# Sequence Swaps in a Minibinder Against NAD(P)H-Hydrate Dehydratase

The target is NAD(P)H-hydrate dehydratase from a Planctomycetota bacterium.

Target sequence: MCEVFRRANGAVVLDADGLNALAEFRGGDANPLVANGSDCKRPAMIVTPHPGEMARLRAAAGMPELKGDDDETRLRVAHEYAIRSGATVVLKGHRTVVCTSDRAYINTTGNPGMATGGMGDVLTGLIAALLGQGLEPFDAGRLAAHVHGAAADLCARRVGPVGYLARDVAEHIPPALAQVISAPIGFGQ

Starting binder: MLSEEEIKKYVKAAKAAREIMKEAKEKGLSEEEFRERIRNNKAFKGFSEAYIELNISSILASLKSQ

Every structure and every binding outcome below comes from computation, not from an experiment, and should be read as a prediction.

## 1. p.Leu2Gln

The first variant carries p.Leu2Gln, in the loop before helix 1 of the binder. It is a poorer predicted binder than the starting design, which remains the working design. Leu2 packs on target His79, Asp102 and Arg103, while its backbone hydrogen-bonds to His79 and to the backbone of Ser101. The variant has no reliable modelled pose, so the contacts of Gln2 cannot be read. A likely reason is polarity: glutamine gives up the nonpolar side chain that leucine offers here.

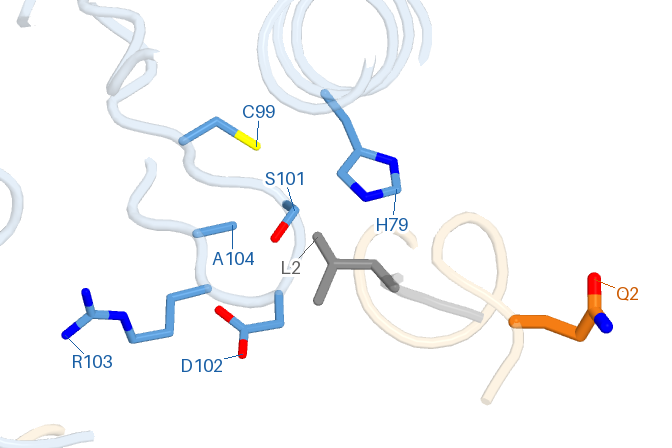
Close-up of p.Leu2Gln laid onto the earlier design's pose, near target His79, Ser101, Asp102 and Arg103, with the old side chain gray, the new one orange and the target's residues blue. Only one of the repeated predictions is pictured each time, with dashes for its possible hydrogen bonds; only those that persist from model to model count as bonds in the text.

## 2. p.Leu2Phe, p.Glu4Ala and p.Tyr51Ala

This variant combines p.Leu2Phe in the first loop, p.Glu4Ala in helix 1 and p.Tyr51Ala in helix 3. It is strongly disfavored by the calculation, and the working design is unchanged. In that design, Leu2 makes the contacts already described, Glu4 forms a salt bridge with target Arg76 despite lying near the like-charged Glu72, and Tyr51 packs on target Tyr105. None of the replacements can be placed with confidence. Alanine cannot supply the charge at position 4 or the aromatic ring at position 51, which probably contributes, but the three effects cannot be separated.

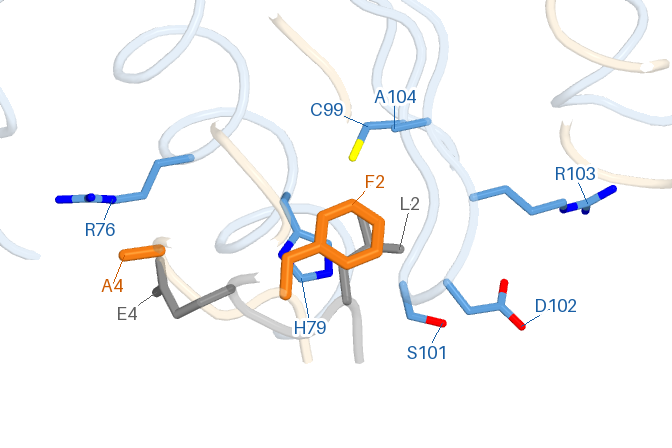
Close-up of p.Leu2Phe and p.Glu4Ala near target Arg76, His79, Ser101, Asp102 and Arg103.

## 3. p.Ser48Arg

Here the single swap is p.Ser48Arg, in the loop leading into helix 3. The score barely separates this variant from the working design, which is kept. The side chain of Ser48 hydrogen-bonds to the backbone of target Gln189; Arg48 makes no lasting contact with the target. That lost hydrogen bond therefore seems to carry little weight in the prediction.

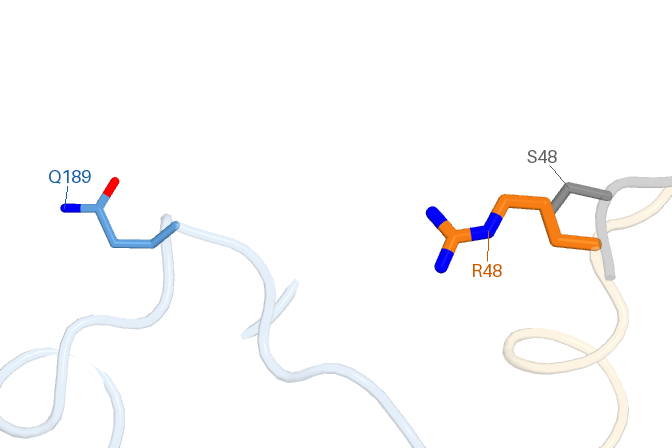
Close-up of p.Ser48Arg near target Gln189.

## 4. p.Ala14Gly

The next variant has p.Ala14Gly, in the middle of helix 1. It is inferior by the score, so Ala14 stays in the working design. The small side chain of Ala14 packs on target Ile106. Glycine has no side chain with which to do so, and the variant lacks a trustworthy pose. Loss of that nonpolar contact is a plausible cause, as is the greater flexibility glycine gives a helix.

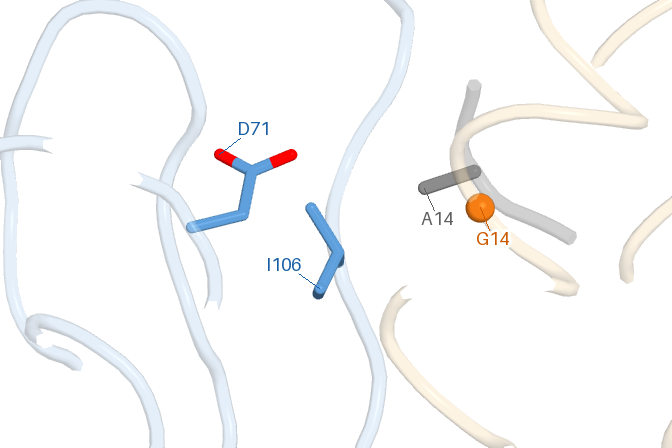
Close-up of p.Ala14Gly near target Asp71 and Ile106.

## 5. p.Lys8Val

This variant carries p.Lys8Val, also in helix 1. Its predicted binding is essentially level with that of the working design, and the swap is not carried forward. Lys8 lies only at the fringe of target Glu72, and Val8 has no steady target contact at all. The lysine's positive charge, though opposite to that of Glu72, appears to add little at this distance.

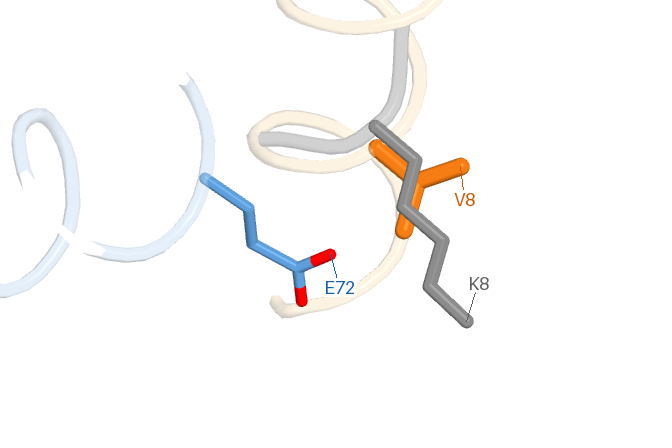
Close-up of p.Lys8Val near target Glu72.

## 6. p.Ser65Ala

The swap here is p.Ser65Ala, at the end of helix 3. The variant is a better predicted binder and becomes the working design, so Ala65 is carried forward. Both serine and alanine make only marginal contact with target Leu154 and Arg157, so the contacts do not explain the gain. One possibility is that a less polar side chain suits this spot beside Leu154.

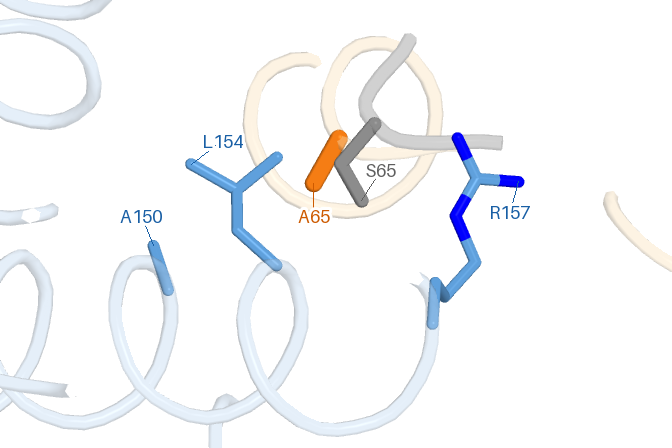
Close-up of p.Ser65Ala near target Ala150, Leu154 and Arg157.

## 7. p.Glu4Asp, p.Ala50Ser and p.Ser57Val

Three swaps are made on the new working design: p.Glu4Asp in helix 1, with p.Ala50Ser and p.Ser57Val in helix 3. Together they leave the prediction about where it was, and none is kept. Asp4 retains the salt bridge with target Arg76, and the close approach to Glu72 is no longer seen. Ser50 makes slight contact with target Arg142 and Ile185, where Ala50 had no steady contact. Val57 packs on target His146 and Val180, which Ser57 only grazes, and the binder's Glu53 now packs on target Pro184. These added contacts bring no net predicted gain. Asp4 keeps the negative charge, which may be why the shorter side chain is tolerated in this set.

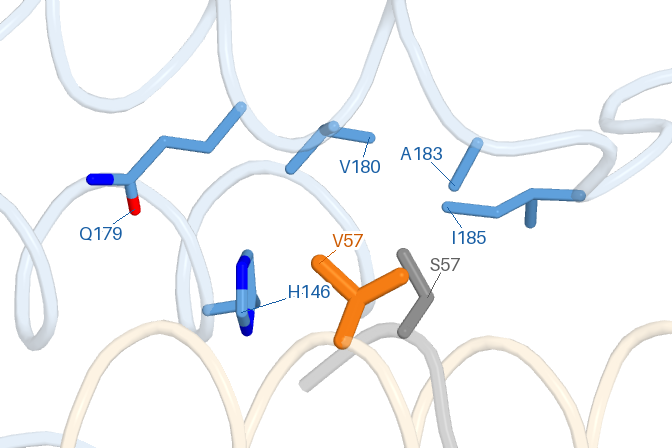
Close-up of p.Ser57Val near target His146, Val180, Ala183 and Ile185.

## 8. p.Met1His, p.Glu4Asp and p.Ser57Val

This variant joins p.Met1His, at the start of the binder, to p.Glu4Asp and p.Ser57Val. The set is predicted to impair binding, and the working design stands. His1 still packs on target Ile83, as Met1 does, and adds a backbone-to-backbone hydrogen bond with target Ser101. Asp4 keeps its salt bridge with Arg76, and Val57 packs on target Val180 and Ala183. Elsewhere, the backbone hydrogen bond from the binder's Gln66 to target Arg157 disappears. The local contacts look mostly sound, so they do not clearly account for the decline, and no single swap can be blamed.

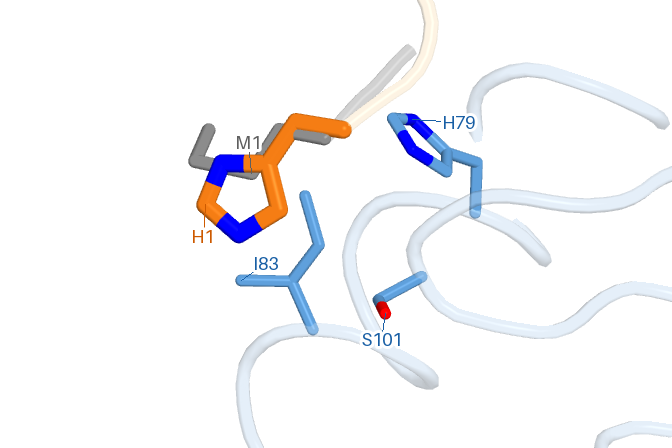
Close-up of p.Met1His near target His79, Ile83 and Ser101.

## 9. p.Arg18Asn, p.Glu53Asp and p.Gln66Asp

Now p.Arg18Asn in helix 1 is combined with p.Glu53Asp in helix 3 and p.Gln66Asp at the binder's last residue. The variant is disfavored by the calculation and is not adopted. Arg18 forms a salt bridge with target Asp71 and packs on target Arg95, although the two arginines carry like charges. Glu53 has marginal contact with target Pro184 and Ile185, and the backbone of Gln66 hydrogen-bonds to Arg157. The new pose is too uncertain to show what replaces these contacts. Asparagine is uncharged and cannot form the salt bridge with Asp71, a likely cost, but the other two swaps may share in the result.

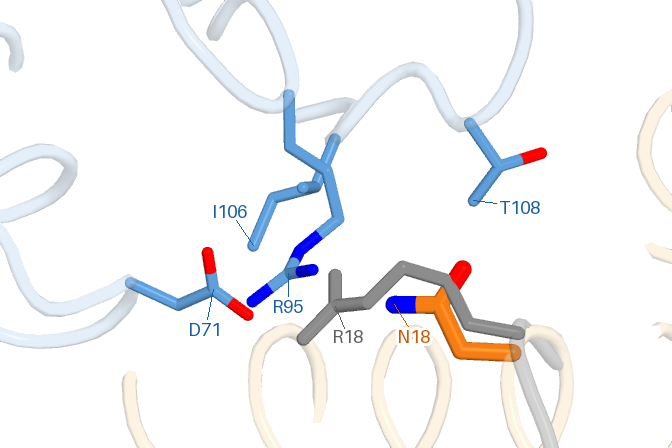
Close-up of p.Arg18Asn near target Asp71, Arg95, Ile106 and Thr108.

## 10. p.Ser58Asp

A single swap, p.Ser58Asp, is made in helix 3. By the score this variant and the working design are nearly equal, and Ser58 is retained. Ser58 hydrogen-bonds to target His146. Asp58 does the same and also packs on that histidine, while the Gln66 backbone hydrogen bond to Arg157 is lost. Both side chains are polar and able to hydrogen-bond, which probably explains why the exchange is tolerated.

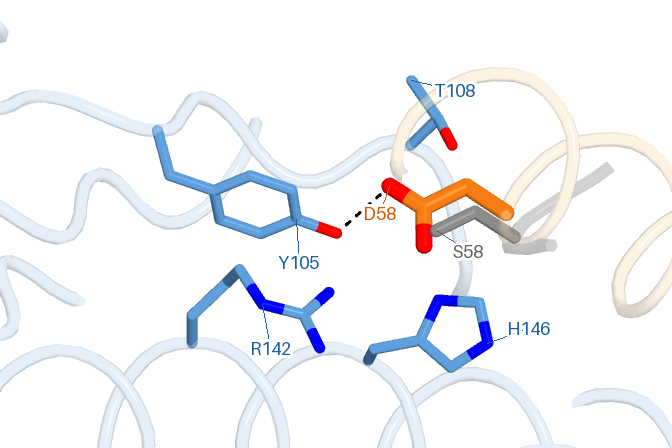
Close-up of p.Ser58Asp near target Tyr105, Thr108, Arg142 and His146.

## 11. p.Glu4Phe

This variant tests p.Glu4Phe on its own in helix 1. It is a far poorer predicted binder, and Glu4 remains in the working design. Phenylalanine is bulky and uncharged, so it cannot replace the salt bridge that Glu4 makes with target Arg76. Its own contacts are unknown, because the modelled pose is unreliable. Loss of the negative charge is the simplest explanation, though added bulk could also matter.

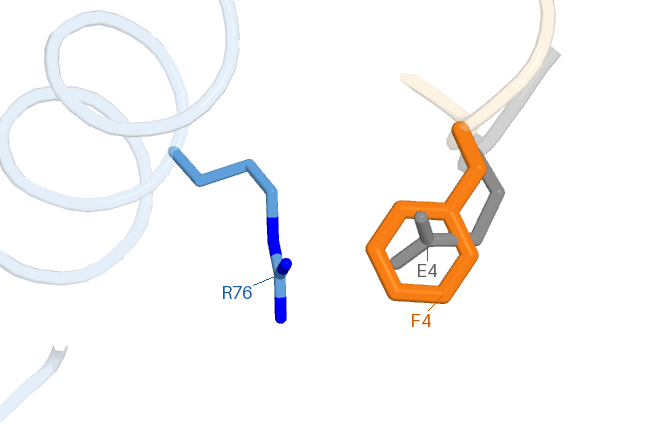
Close-up of p.Glu4Phe near target Arg76.

## 12. p.Met21Ala, p.Arg39Lys and p.Ala65Ser

The swaps are p.Met21Ala near the end of helix 1, p.Arg39Lys in helix 2 and p.Ala65Ser in helix 3. The combination is inferior by the score, so the working design keeps all three original residues. Met21 only brushes target Thr108, and Ala21 loses even that. Neither Arg39 nor Lys39 has a steady target contact. Ser65 lightly touches target Asp153 and Arg157, where Ala65 lightly touches Leu154 and Arg157. The return to serine reverses the swap that helped in the sixth variant, so it may contribute, but the other two changes prevent a firm assignment.

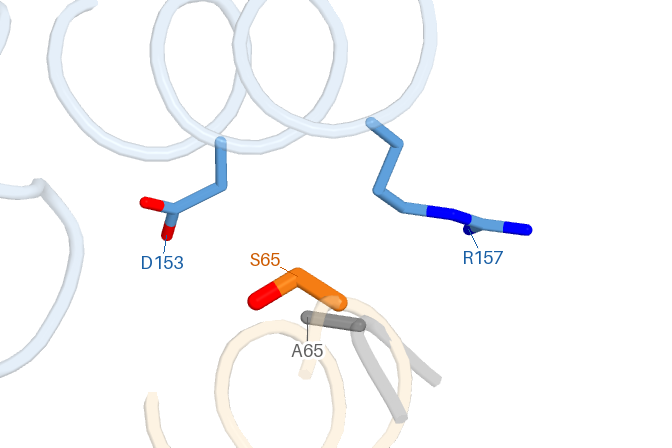
Close-up of p.Ala65Ser, with the old binder laid onto the new pose, near target Asp153 and Arg157.

## 13. p.Val11Ile, p.Met21His and p.Gln66Asn

This set brings together p.Val11Ile and p.Met21His in helix 1 with p.Gln66Asn at the end of the binder. It is predicted to impair binding, and none of the swaps is adopted. Val11 packs on target Asp71 and Glu72, Met21 lies at the edge of Thr108, and the Gln66 backbone hydrogen-bonds to Arg157. The variant's pose is not dependable enough to follow these contacts. Isoleucine is larger than valine and may fit less well, but this set alone cannot single it out.

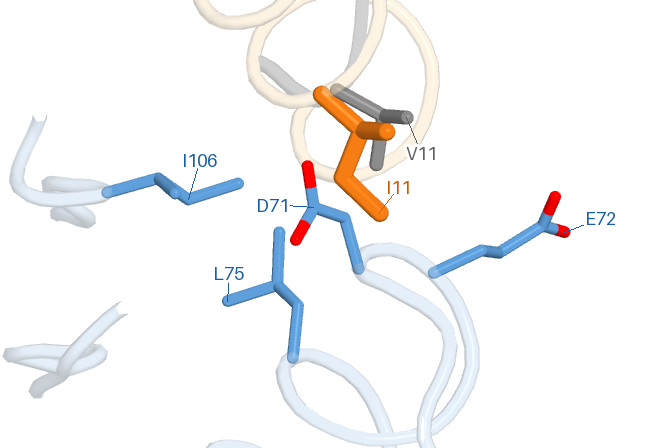
Close-up of p.Val11Ile laid onto the earlier design's pose, near target Asp71, Glu72, Leu75 and Ile106.

## 14. p.Val11Ile

Here p.Val11Ile stands alone. The variant is again a poorer predicted binder, and Val11 is kept. The swap is therefore enough to lower the prediction without changes at positions 21 and 66. Valine and isoleucine are both nonpolar, so the difference is mainly size: the extra carbon may be poorly accommodated where Val11 packs on target Asp71 and Glu72. Without a confident pose, that remains an inference.

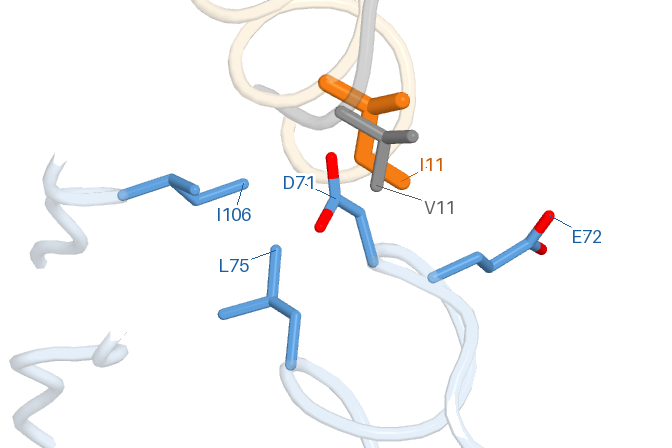
Close-up of p.Val11Ile near target Asp71, Glu72, Leu75 and Ile106.

## 15. p.Ile7Glu, p.Tyr51Met and p.Ser58Leu

This variant combines p.Ile7Glu in helix 1 with p.Tyr51Met and p.Ser58Leu in helix 3. The calculation disfavors it heavily, and the working design does not change. Ile7 packs on target Leu75 and Arg76, Tyr51 packs on Tyr105, and Ser58 hydrogen-bonds to His146. No replacement has a well-defined pose. The swaps put a charge beside Leu75, remove an aromatic ring and replace a hydrogen-bonding side chain with a nonpolar one. Any of these could hurt, and their shares cannot be told apart.

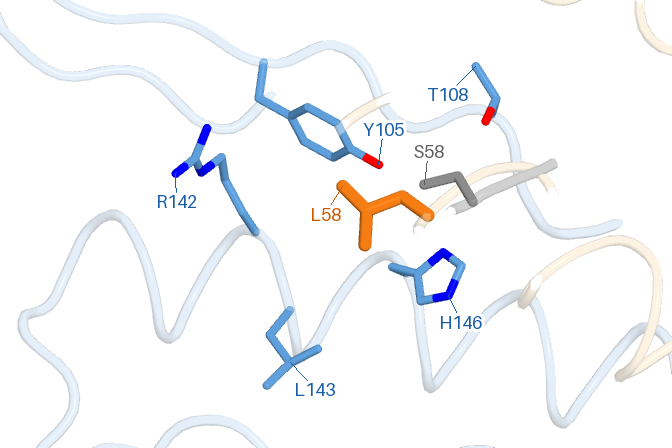
Close-up of p.Ser58Leu laid onto the earlier design's pose, near target Tyr105, Thr108, Arg142 and His146.

## 16. p.Met1His, p.Ala50Ser and p.Leu63Val

The swaps are p.Met1His in the first loop, with p.Ala50Ser and p.Leu63Val in helix 3. Together they are predicted to improve binding by a wide margin, and all three enter the working design. His1 keeps the packing on target Ile83 and gains a backbone-to-backbone hydrogen bond with Ser101. Ser50 hydrogen-bonds to target Arg142, a polar contact that alanine's side chain cannot make. Position 63 has no steady target contact before or after, while the binder's Tyr10 additionally packs on target Leu75. The new hydrogen bonds may help, but the gain belongs to the set and cannot be divided among its members.

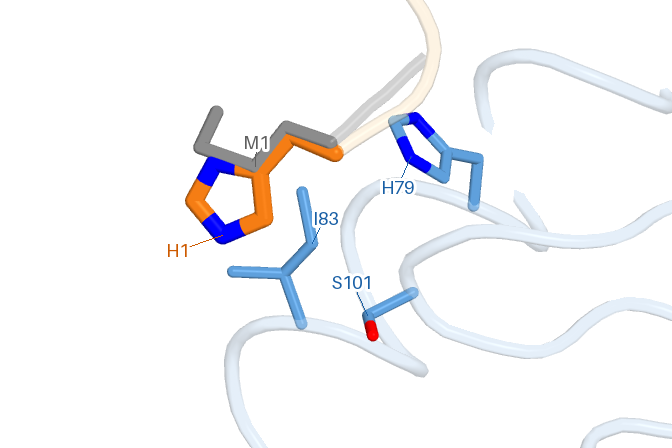
Close-up of p.Met1His near target His79, Ile83 and Ser101.

## Final design

The last variant is the best of the series, and by the score it is far superior to the starting design. It differs by p.Met1His, p.Ala50Ser, p.Leu63Val and p.Ser65Ala.

Final binder: HLSEEEIKKYVKAAKAAREIMKEAKEKGLSEEEFRERIRNNKAFKGFSESYIELNISSILASVKAQ

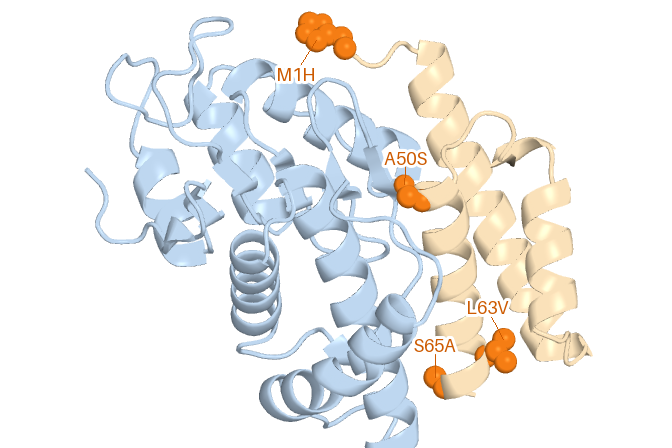
The whole final complex, with the target pale blue, the binder pale orange and the side chains that differ from the start shown as orange spheres.

## What this target wants from a binder

The predictions favor a helix 1 face that mixes nonpolar packing with well-placed charge. Leucine at position 2 is preferred to glutamine beside target His79, Asp102 and Arg103. Position 4 calls for a negative charge facing Arg76: phenylalanine is strongly disfavored, while aspartate is tolerated in one set and appears in another that scores worse. Positions 11 and 14 suit valine and alanine; both a larger side chain at 11 and the loss of the side chain at 14 are disfavored.

Other preferences are less certain because the swaps came in groups. They point to keeping nonpolar Ile7 against Leu75, positively charged Arg18 opposite Asp71, and aromatic Tyr51 against Tyr105. At position 58, a polar side chain that can hydrogen-bond to His146 is the safer choice, with serine and aspartate nearly equal.

Alanine is favored at position 65, though the contacts do not show why. His1 and Ser50 belong to the strongest set, but each also appears in a set that brings no gain, so their value may depend on their companions. Positions 8 and 48 tolerate the swaps tried there. What the predictions advise against is removing the charge at position 4, altering the close packing at 11 and 14, and assuming that an added contact will by itself improve binding.